# A minibinder against StbC, one side chain at a time

The starting design is a 71-residue minibinder that lays two helices against its target, the plasmid stability protein StbC from Pseudomonas. All structures and binding outcomes described here are computed, not measured.

Target sequence: MAAKKPPHPLQASEIERFERNLANWVKLDPADAIYHRFQGMLESQIATLQICQVITRHGAVKLLMRMGEARLENEATNAADKGVGLRLV

Starting design: SKERIKEIVEMLKDIIAHLEFLIRYIKDFAKENSGSLSSPEKEELETLLEKKKQQLVNVKRILKEAEEALQ

On the binder's first helix, Met11 and Ile15 meet a nonpolar patch around target Phe38, while Asp14 and His18 face a charged region around target Arg17. Farther along, binder Tyr25 and Phe29 cover target Cys52. The second helix runs past target Ile51, Met41 and Arg37, with binder Lys52 hydrogen-bonding to target Ser44 and Thr48.

Each step changes the working design, meaning the best binder so far, and is judged against it.

## The first helix and its neighbours

The first step, I26V+N58D, is predicted to improve binding. Binder Ile26 rests on target Thr48, whereas the smaller valine only grazes Thr48 and Cys52. The new Asp58 comes just within reach of target Arg37, where opposite charges may help. Neither change is tested alone, and both carry forward.

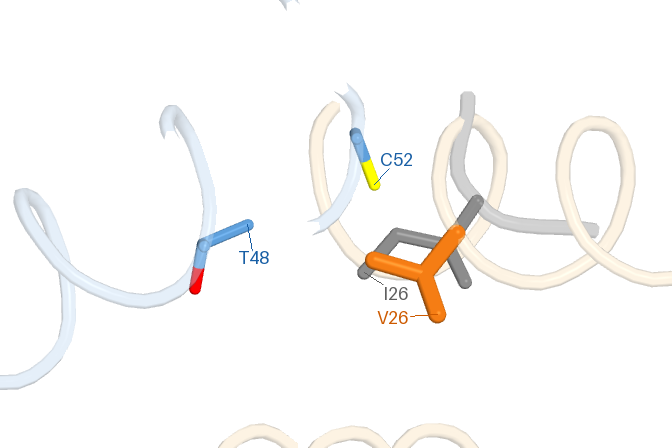
I26V beside target Thr48 and Cys52, with the old side chain in gray, the new one in orange and target residues in blue. Dashes in these pictures mark polar contacts in a single prediction; only those that persist from model to model count as bonds in the text.

With I15L+H18T, computed binding goes up. Leucine keeps isoleucine's contacts with target Phe38 and Met41. Threonine stays against target Arg17 and Gln45 but trades histidine's hydrogen bond to Glu14 for one to Asn21. Nearby, binder Asp14 exchanges its salt bridge with target Arg17 for a hydrogen bond to Asn24. This rearranged polar network may fit better, though leucine's shape could also contribute. Both changes join the working design.

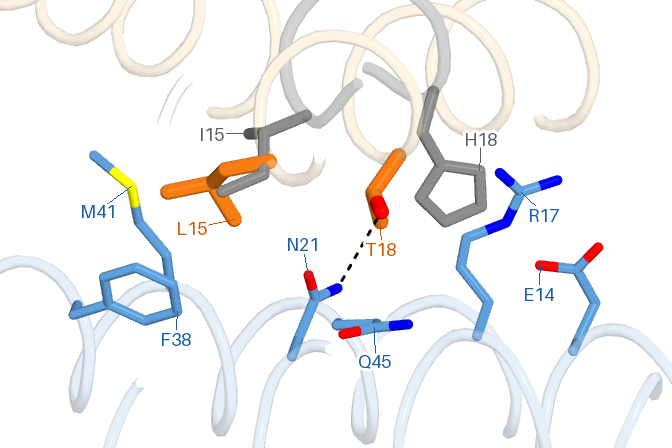
H18T and I15L with target Glu14, Arg17, Asn21, Phe38, Met41 and Gln45.

V26F+K52F scores far below the working design. Both rings find target surface, Phe26 at Thr48 and Cys52, and Phe52 at Ser44 and Thr48. Phenylalanine, however, cannot replace lysine's hydrogen bonds to those hydroxyls and to the Ser44 backbone. Covering polar groups without partnering them is a likely cost, and the pair is dropped.

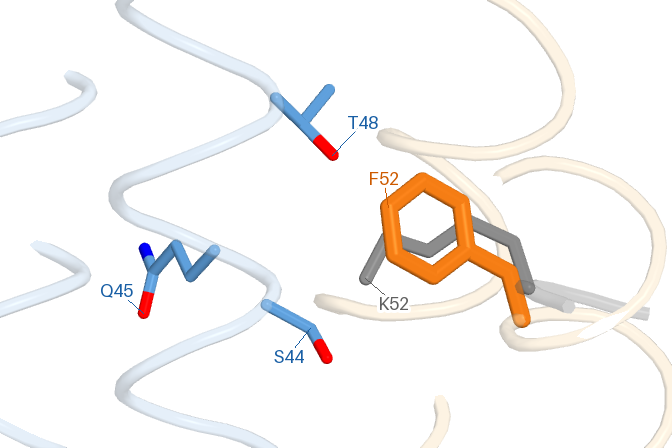
K52F next to target Ser44, Gln45 and Thr48.

F29Y+L48I leaves computed binding about level. Tyrosine keeps a ring on target Cys52 while losing Gln53, and isoleucine touches target Thr48 and Ile51 just as leucine does. These conservative swaps appear tolerated, but neither is kept.

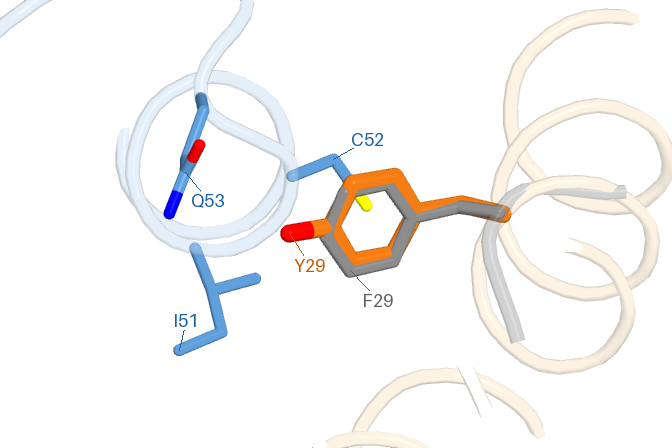
F29Y beside target Ile51, Cys52 and Gln53.

T18L+E44L underperforms badly in silico and is discarded. The variant has no reliable placement on StbC, so only the old contacts offer clues. Binder Glu44 merely brushes target Ile51, while Thr18 hydrogen-bonds to target Asn21. Replacing that hydroxyl with a larger, nonpolar group seems the likelier problem.

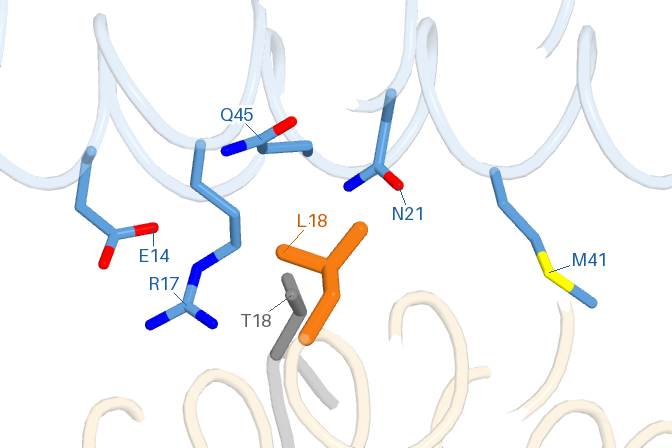
T18L among target Glu14, Arg17, Asn21, Met41 and Gln45.

L15S+A17P is predicted to impair binding severely, and the model cannot dock the variant with confidence. Serine removes much of the side chain that covers target Phe38 and Met41. Binder Ala17 hardly reaches target Arg17, but proline lacks the backbone NH that a helix relies on. Either change could be responsible, and neither is retained.

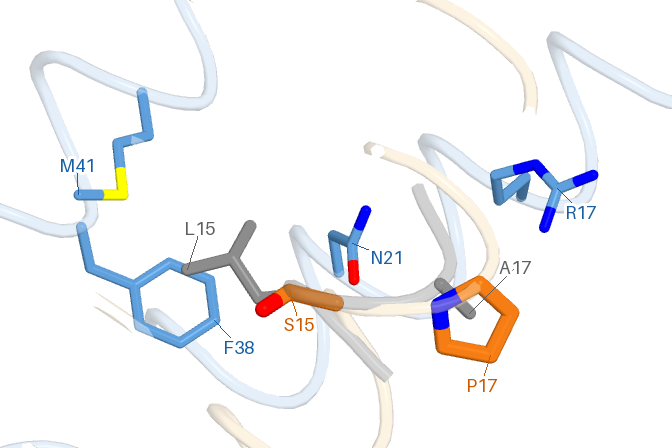
L15S and A17P, laid onto the earlier design's pose, with target Arg17, Asn21, Phe38 and Met41.

## Across the two-helix face

Computed binding falls sharply with F21Y+V59A. The ring at binder position 21 keeps target Glu14 and adds Arg17, whereas alanine nearly loses valine's contact with target Met41. Poorer coverage of that methionine is a plausible cause, although the new tyrosine hydroxyl cannot be ruled out. The working design stands.

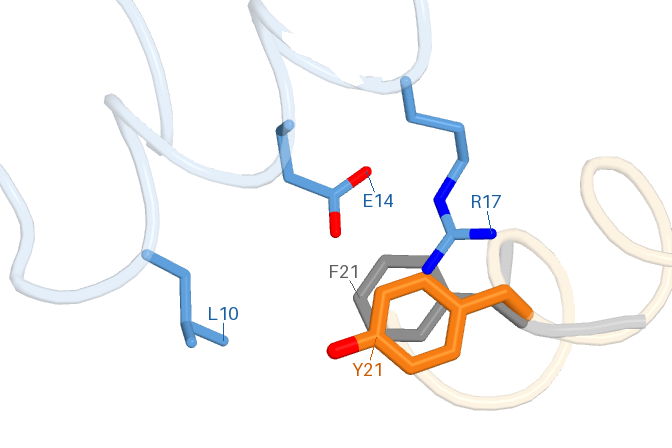
F21Y near target Leu10, Glu14 and Arg17.

R4K+K52R scores far lower and is set aside. Lys4 gives up arginine's faint contacts with target Lys27, Leu28 and Asp29. Binder Arg52 still hydrogen-bonds to the side chain of target Ser44, but loses the bonds to its backbone and to Thr48. Since both swaps preserve charge, side-chain geometry probably matters here.

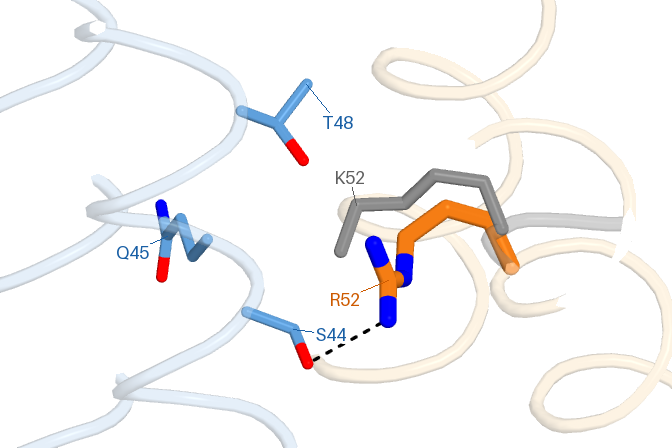
K52R with target Ser44, Gln45 and Thr48.

V26N+F29T is predicted to weaken binding greatly, with no trustworthy bound arrangement. In the working design, which stays as it is, Val26 and Phe29 both lie against target Cys52, and the ring also reaches Gln53. Small polar replacements would presumably strip away this nonpolar cover.

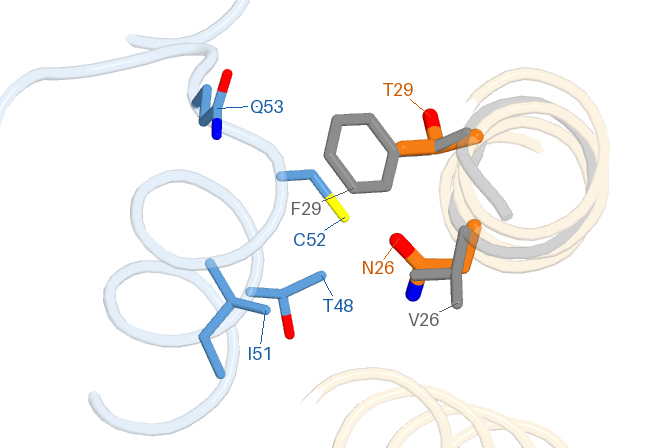
F29T and V26N, laid onto the earlier design's pose, near target Thr48, Ile51, Cys52 and Gln53.

L15N+V26I underperforms by a wide margin in silico and is rejected. Its position on the target is uncertain. Ile26 merely restores a starting residue, so suspicion falls on Asn15, whose polar amide is a poor match for target Phe38 and Met41.

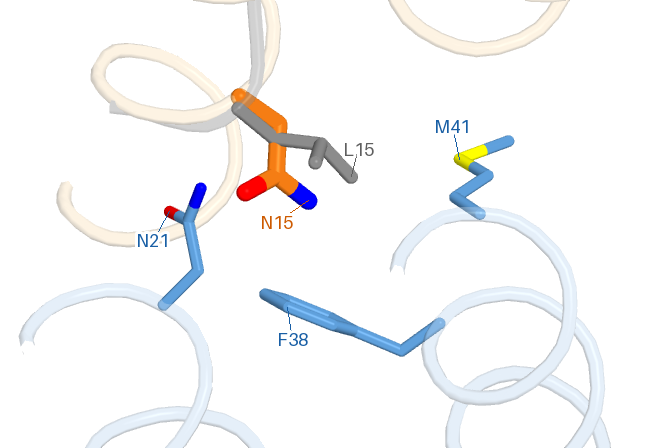
L15N, laid onto the earlier design's pose, beside target Asn21, Phe38 and Met41.

After E44A+Q55K, computed binding drops steeply, and again no dependable complex emerges. Binder Glu44 has little contact to lose at target Ile51, while Gln55 leans on target Met41. Lysine may bring an unwelcome charge to that spot, and together the changes make the binder more positive. The contacts do not settle the cause, and the pair is dropped.

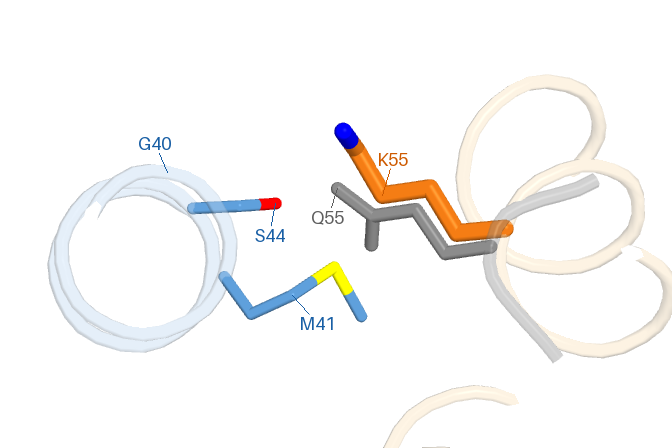
Q55K beside target Gly40, Met41 and Ser44.

## The first helix between target Cys52 and Phe38

Y25M outperforms the working design in silico. Tyrosine hydrogen-bonds to target His8 and lies against His8, Leu10, Cys52 and Val54. Methionine keeps the last two and reaches target Leu49 and Glu14 instead of the others. Its flexible chain may settle into the nonpolar surface well enough to outweigh the lost hydrogen bond. Here the gain belongs to a single change, which carries forward.

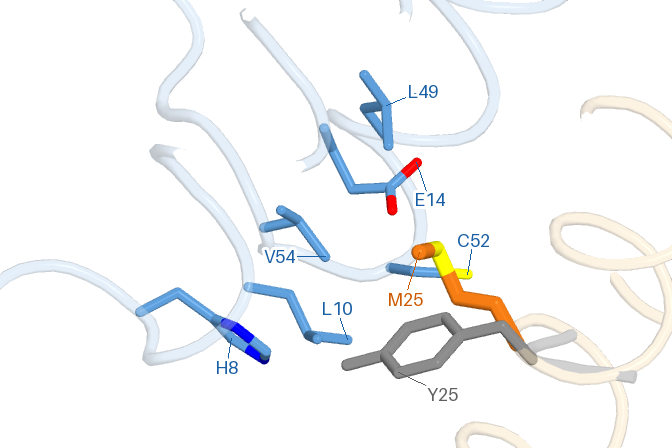
Y25M among target His8, Leu10, Glu14, Leu49, Cys52 and Val54.

A17D scores about the same as the working design and is not adopted. Like alanine, aspartate only skims target Arg17. No salt bridge appears, a reminder that nearby opposite charges do not necessarily pair.

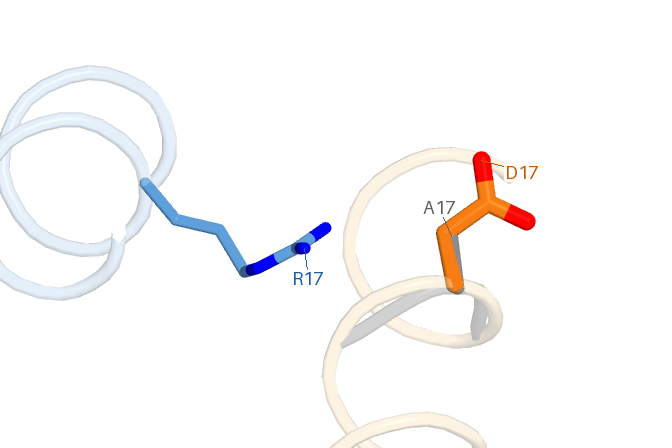
A17D next to target Arg17.

L15R+I62V is predicted to weaken binding. The binder shifts to a different pose, with Arg15 touching target Gly40 and forming a salt bridge to Glu43, in place of leucine's contacts with Phe38 and Met41. Binder Val62 loses isoleucine's hold on target Arg37. The new ion pair apparently cannot repay the lost packing, so neither change stays.

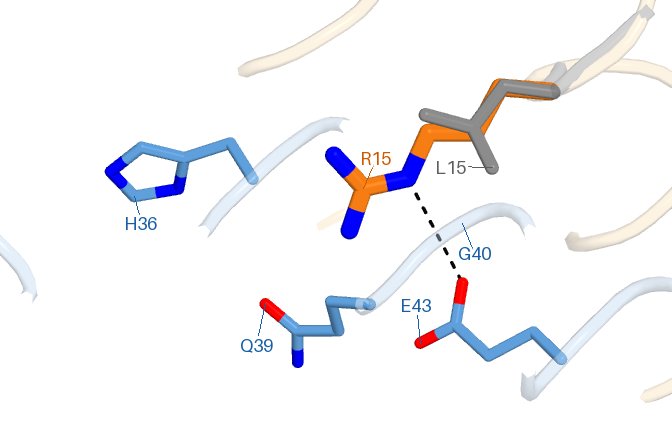
L15R, with the old binder laid onto the new pose, near target His36, Gln39, Gly40 and Glu43.

K2R+F21G makes little difference to computed binding. Binder position 2 has no lasting target contact either way. Glycine gives up the ring's packing against target Leu10, Glu14 and Arg17, retaining only a trace of the last, and binder Lys52 loses its bond to the backbone of target Ser44. The contacts do not explain why this costs so little, but the ring seems dispensable. The working design is unchanged.

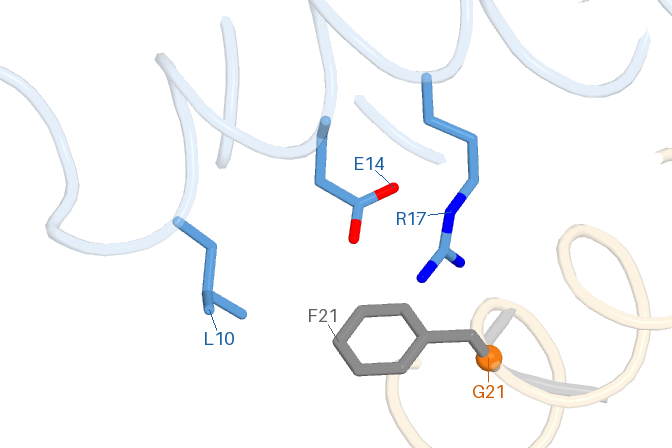
F21G with target Leu10, Glu14 and Arg17.

L15F+F21W scores below the working design and is left behind. Phe15 adds target Asn21 and Leu42 to leucine's contacts, and Trp21 gains a hydrogen bond to target Glu14 while leaving Leu10. Binder Gln55 also comes off target Met41. The larger rings may disturb the overall fit even as they reach new partners.

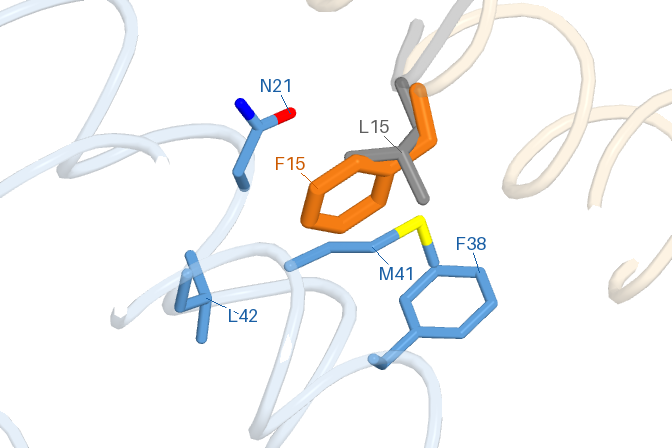
L15F among target Asn21, Phe38, Met41 and Leu42.

With F29L, computed binding goes down sharply. Leucine keeps target Cys52 but swaps Gln53 for Ile51, and binder Gln55 loses a hydrogen bond to target Ser44. The earlier tyrosine also lacks the Gln53 contact without an evident penalty, so the broad aromatic ring is probably what matters. Phe29 stays.

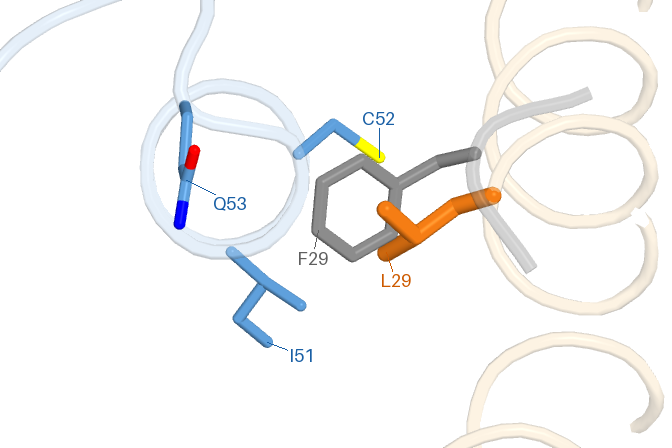
F29L beside target Ile51, Cys52 and Gln53.

T18R is predicted to impair binding heavily and yields no credible docking. Threonine fits against target Arg17 and Gln45 while bonding to Asn21. Arginine is likely too long for that space and would put a positive charge beside target Arg17. The binder keeps Thr18.

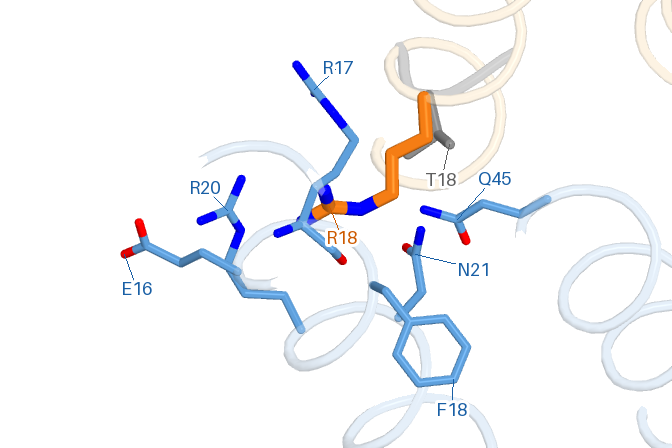
T18R, laid onto the earlier design's pose, with target Arg17, Arg20, Asn21 and Gln45.

L12F performs about equally in silico. Leucine scarcely reaches target Ile34, whereas phenylalanine sits against both Ile34 and Phe38. The added packing brings no clear predicted benefit, for reasons the contacts do not reveal, and the change is not kept.

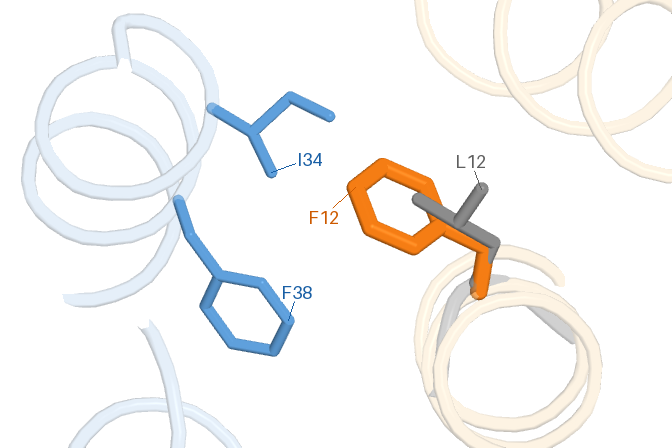
L12F next to target Ile34 and Phe38.

## The whole interface

The best design combines I15L+H18T+Y25M+I26V+N58D. It scores far above the starting design, and its interface is predicted with confidence.

Final design: SKERIKEIVEMLKDLIATLEFLIRMVKDFAKENSGSLSSPEKEELETLLEKKKQQLVDVKRILKEAEEALQ

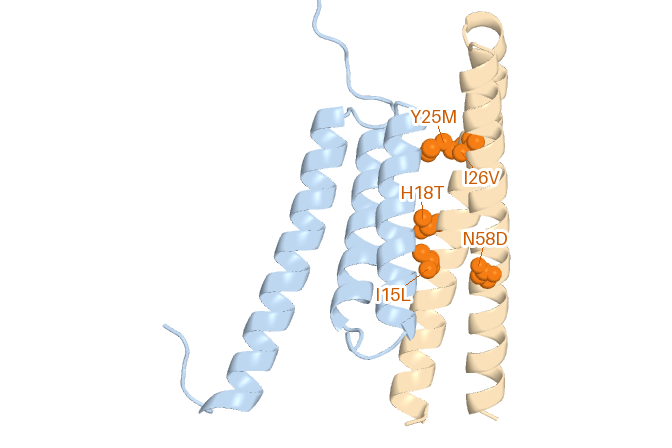
The final complex, with the target in pale blue, the binder in pale orange and side chains that differ from the start as orange spheres.

The predictions favor a first helix with nonpolar side chains on either side of a polar centre. Binder position 15 suits a medium aliphatic residue such as leucine against target Phe38 and Met41. Position 18 suits a compact hydrogen-bonding residue, threonine, facing target Asn21. Around target Cys52, the preference is for flexible methionine at binder position 25, a small nonpolar residue at 26 and an aromatic ring at 29. On the second helix, the predictions favor Lys52 bonded to target Ser44 and Thr48, with binder Gln55 and Val59 covering target Met41.

The clearest things to avoid, each shown by a single change, are arginine at binder position 18 and leucine at 29. Paired changes also argue, less directly, against polar, charged or bulky residues at 15, leucine at 18, proline within the first helix, and replacing Lys52. Extra contact alone is a poor guide: on StbC, predicted binding seems to depend more on matching the size and polarity of each side chain to its site.